A phenylalanine on one strand of the target, an SseB protein N-terminal domain-containing protein from Streptomyces, meets a cluster of side chains from the first helix of an 83-residue minibinder. Nearby, a short binder strand pairs with the target's backbone.

Target sequence: MAAVRAGQGRSAAMIGEFRRTAVLVPLDDGGGLWTAGFEGVWWIHAFTDEPALARFAVAHGERRDWEYRTVLGARLLDVVVPGLGEPAGVALDVGGERPMLFPPVAGIVPDDVAVAL

Starting binder: SDEALFDKNGNARVGRSGMKKKDPKESRAMHEAIWELFSDEERRKLVELAKEEYGVDVDIDNITDEDYDVLMEVFKEAARKKR

All structures and binding outcomes here are predictions from a modelled interface, and none is measured. Each design makes one binder mutation in the baseline, the best design so far.

## Position 17

What does S to F at position 17 do? The serine lies against target W34 and shares a backbone hydrogen bond with T35. The mutation is predicted to be very harmful and is dropped. The binder can no longer be placed reliably, perhaps because the ring cannot fit beside the paired strands.

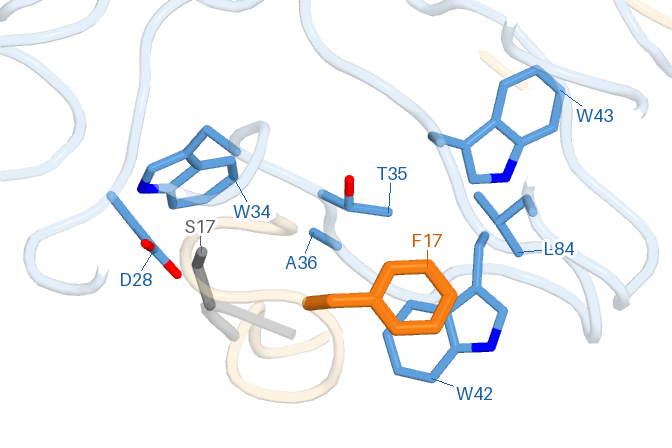
S to F at position 17, overlaid on the baseline pose near target W34 and T35, with the old side chain gray, the new orange and target residues blue. Dashes in these pictures mark polar contacts in a single prediction; some don't hold up in repeat predictions, and the text doesn't count them.

## Position 42

How does E to F at position 42 fare? This second-helix glutamate rests on target V105 and L117. The modelled interface improves, making this the baseline. Phenylalanine keeps both partners, while binder L49 gains target L117 and binder L37 loses target L101. A ring probably suits this nonpolar patch better than a carboxylate.

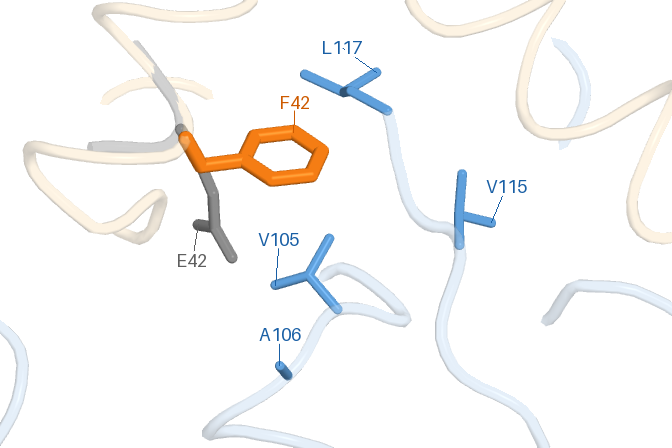
E to F at position 42, beside target V105 and L117.

## Position 40

Does D to H at position 40 matter? The aspartate, in the second helix, only grazes target Q8. The calculation has no preference, so the baseline stays. Histidine sits more fully against Q8, apparently to little effect.

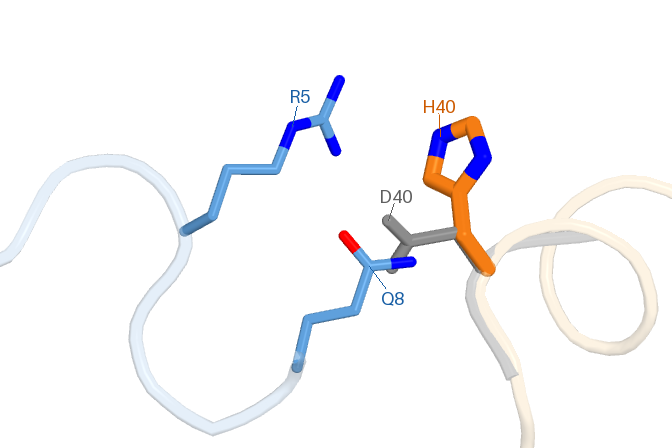
D to H at position 40, near target R5 and Q8.

## Position 14

What follows from V to S at position 14? This strand valine contacts target T35 and L84. The mutation is predicted to be harmless but is not kept. Serine merely brushes those residues, suggesting that the strand relies more on its backbone.

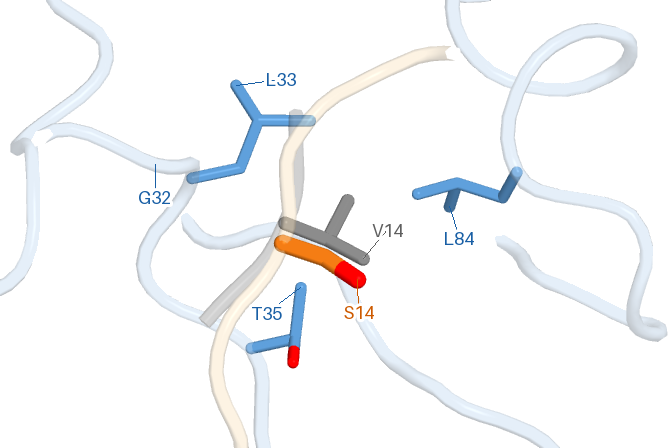
V to S at position 14, with target L33, T35 and L84.

## Position 11

What about N to Q at position 11, where a loop asparagine skims target G83? Predicted binding is about the same, and the baseline stands. The longer amide touches G83 just as lightly, while binder L5 loses target V71.

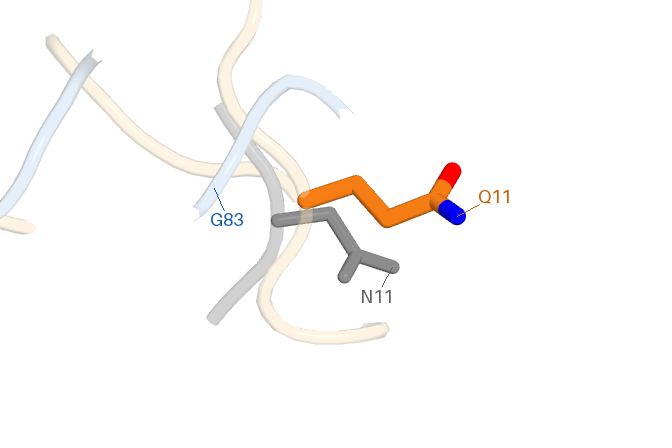
N to Q at position 11, near target G83.

## Position 33

How is A to E at position 33 received? This first-helix alanine sits against target L101. The calculation strongly disfavors the mutation, so alanine stays. Glutamate keeps that contact and hydrogen bonds to the L101 backbone, but binder L5, E36 and L37 lose target L33, M14 and F102 respectively, although L37 gains P103. Crowding a charge against a nonpolar surface probably costs more than the bond repays.

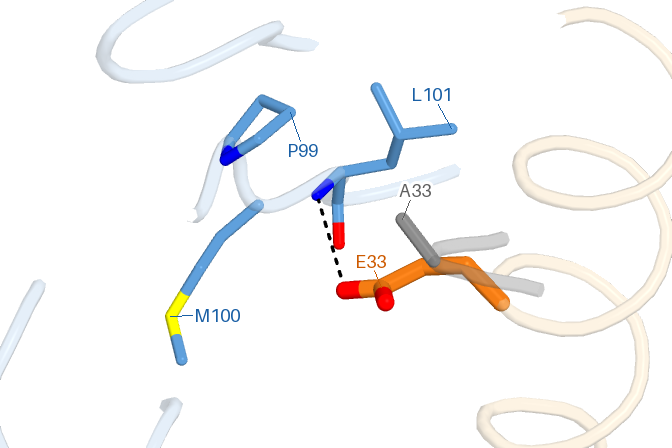
A to E at position 33, beside target P99, M100 and L101.

## Position 18

What happens with G to D at position 18? The loop glycine forms a backbone hydrogen bond with target T35. The modelled interface holds level, and the baseline is unchanged. Aspartate finds no lasting partner, but binder M19 reaches target F38, which may compensate.

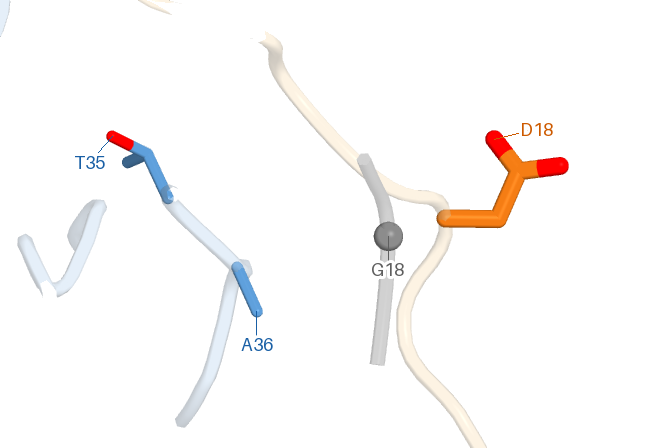
G to D at position 18, near target T35 and A36.

## Position 83

Does R to S at position 83 shift anything? The terminal arginine leans on target P87 and hydrogen bonds to the G40 backbone. The mutation is predicted to be neutral and is left behind. Serine retains only P87, so that bond seems dispensable.

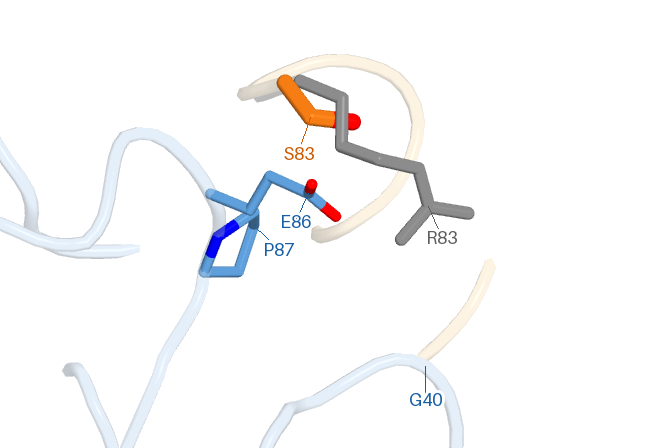
R to S at position 83, with target G40, E86 and P87.

## Position 37

Where does L to M at position 37 lead? This first-helix leucine touches target S11, M14 and F102. The calculation favors neither residue, and leucine stays. Methionine trades M14 for I15, P103 and I108, so either nonpolar chain appears to serve.

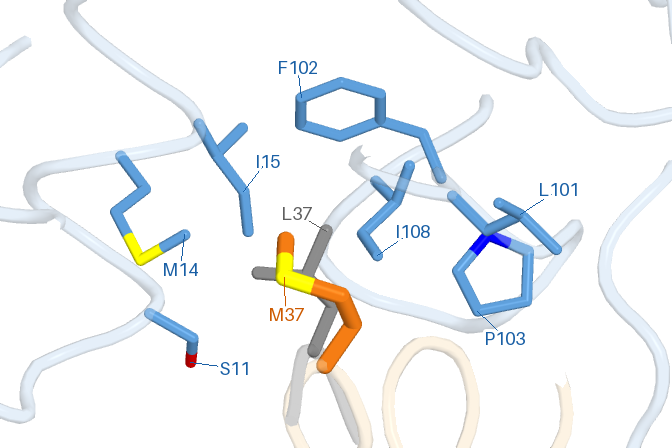
L to M at position 37, among target S11, M14, I15 and F102.

## Position 2

What comes of D to V at position 2, where a loop aspartate forms a salt bridge with target R75? Predicted binding hardly moves, and the baseline remains. Valine has no steady contact, and other contacts shift in both directions. A salt bridge so near the chain end may be worth little.

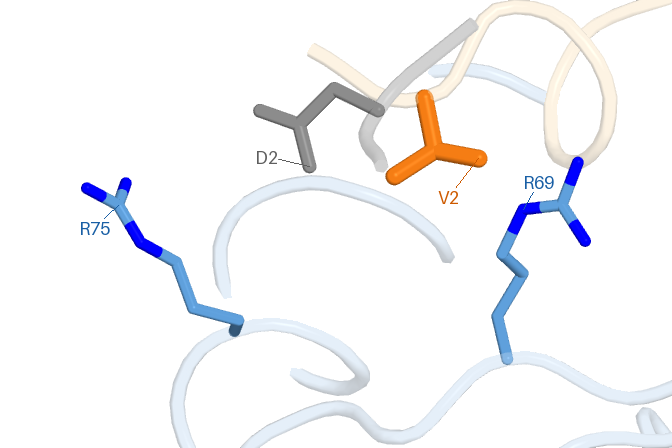
D to V at position 2, near target R69 and R75.

## Position 16

How does R to K at position 16 compare? The strand arginine lies on target W42 and forms a salt bridge with E86. The mutation is predicted to be harmless, though it is not adopted. Lysine only grazes target T35, and binder S17 loses its hold on W34 and T35. The contacts do not explain this tolerance.

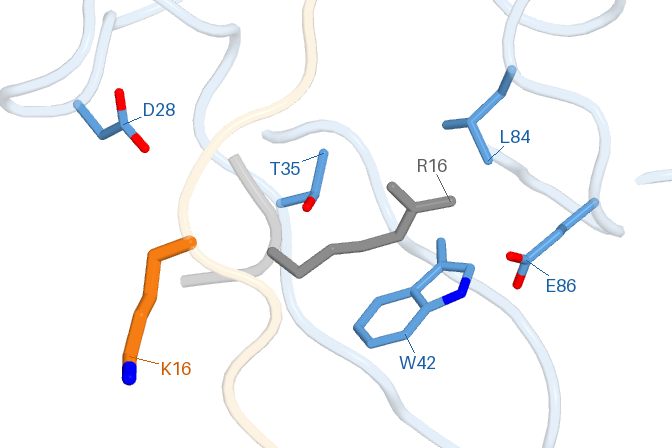
R to K at position 16, with target T35, W42 and E86.

## Position 13

What is the effect of R to I at position 13? This loop arginine pairs its backbone with that of target L33. The modelled interface is about as good, and arginine stays. Isoleucine preserves the hydrogen bond, which presumably depends little on the side chain.

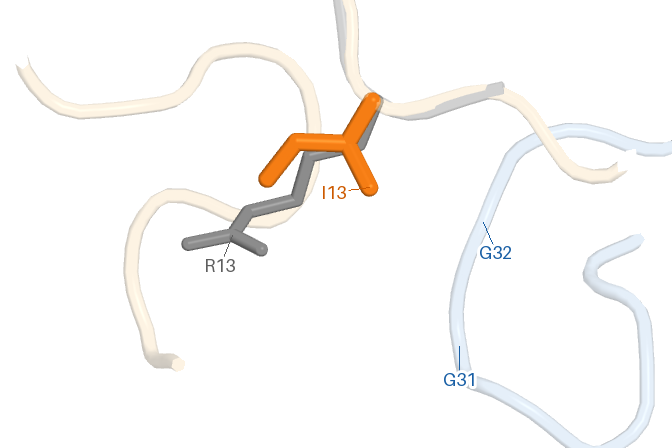
R to I at position 13, near target G31 and G32.

## Position 79

What does A to W at position 79 bring? This third-helix alanine rests against target P87. The mutation is predicted to weaken binding and is discarded. Tryptophan adds target V113, A114 and V115, but binder K82 and R83 both lose P87. The bulky ring may gain its contacts by displacing its neighbors.

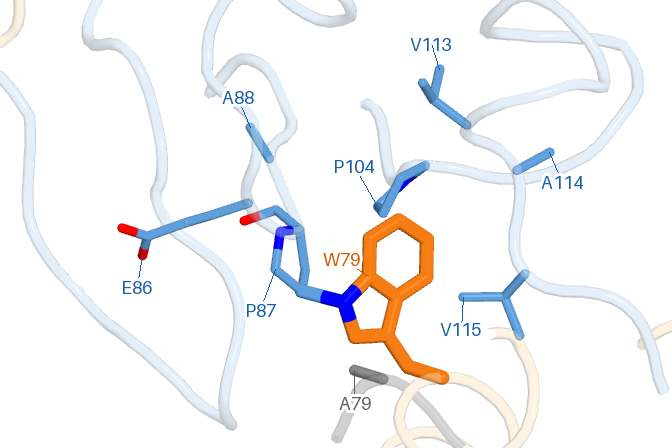
A to W at position 79, among target P87, V113, A114 and V115.

## Position 21

How does K to Y at position 21 turn out? The loop lysine has no lasting contact with the target. The mutation is predicted to be helpful and joins the baseline. Tyrosine settles against target A36, F38 and H60 and hydrogen bonds to H45. Binder M19 also gains target W34 and F56, so the ring probably anchors the loop on this largely aromatic surface.

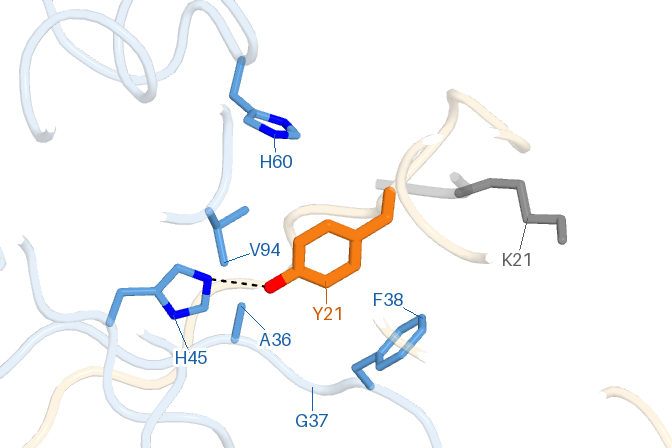
K to Y at position 21, with target A36, F38, H45 and H60.

## Position 21 again

And Y to R at position 21, replacing the tyrosine that meets target A36, F38, H45 and H60? The modelled interface deteriorates, so tyrosine stays. Like lysine, arginine finds no stable partner, suggesting that a flexible, positive chain cannot stand in for the ring.

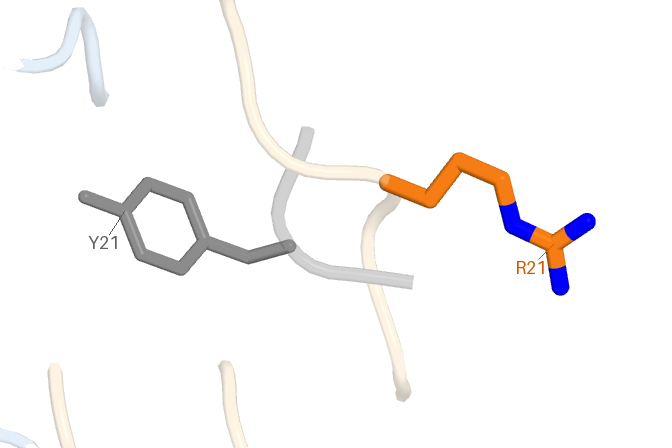
Y to R at position 21, with the baseline binder overlaid on the new pose and no target residue close enough to draw.

## Position 13 again

What does R to I at position 13 do in the present baseline? Besides pairing with target L33, the arginine now hydrogen bonds to the G30 backbone. The calculation is again indifferent, and the baseline holds. Isoleucine keeps only the L33 bond, so the other probably contributes little.

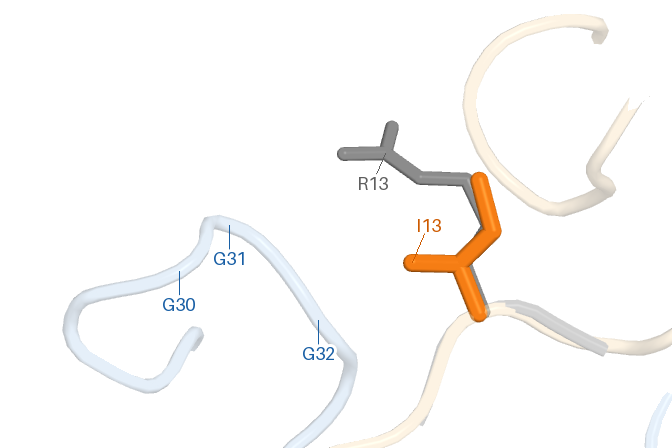
R to I at position 13, beside target G30, G31 and G32.

## Position 42 again

What results from F to H at position 42, where phenylalanine covers target V105 and L117? Predicted binding is essentially unchanged, and phenylalanine is retained. Histidine keeps both partners and adds A106, though binder L49 loses target L117. Given the result with glutamate, a flat, mostly uncharged ring seems to be enough.

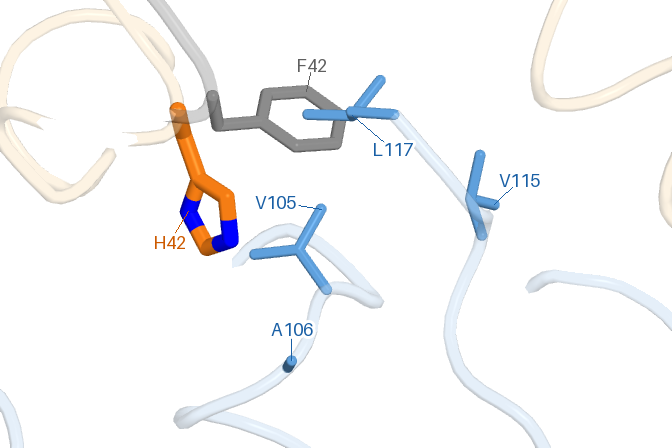
F to H at position 42, with target V105, A106 and L117.

## What the target wants

Which design comes out best? It carries E to F at position 42 and K to Y at position 21, and is predicted to bind far more strongly than the starting binder, with a confidently modelled interface.

Final binder: SDEALFDKNGNARVGRSGMKYKDPKESRAMHEAIWELFSDEFRRKLVELAKEEYGVDVDIDNITDEDYDVLMEVFKEAARKKR

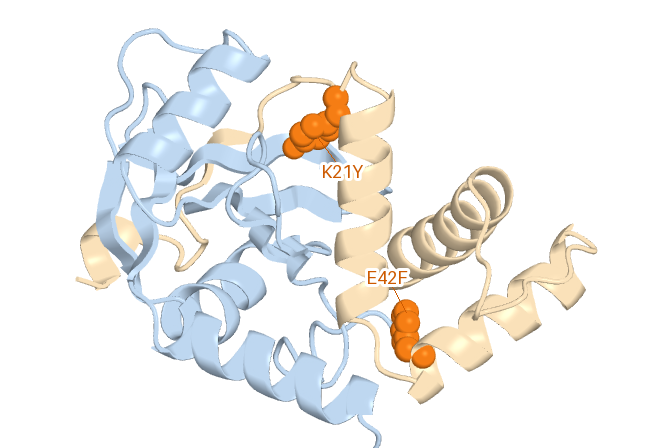
The final complex, with the target pale blue, the binder pale orange and the mutated side chains F42 and Y21 as orange spheres.

What do the predictions favor? They favor rings at two binder positions: tyrosine at 21, against target F38 and its neighboring histidines, and phenylalanine or histidine at 42, over target V105 and L117. Nonpolar binder residues M30, I34 and L37 cover the surface around target F38, L101 and F102, while binder R13, G15 and S17 pair their backbones with target L33 and T35. In the third helix, binder F75 meets target V41 and V115, and binder K76 forms a salt bridge with target E39. Of these supporting positions, only 13, 17 and 37 are tested by mutation.

The predictions favor keeping binder positions 17, 33 and 79 small, avoiding bulky rings at 17 and 79 and glutamate at 33. The mutations tried at 2, 11, 13, 14, 16, 18, 37, 40 and 83 make little computed difference individually, even when a salt bridge or hydrogen bond is lost.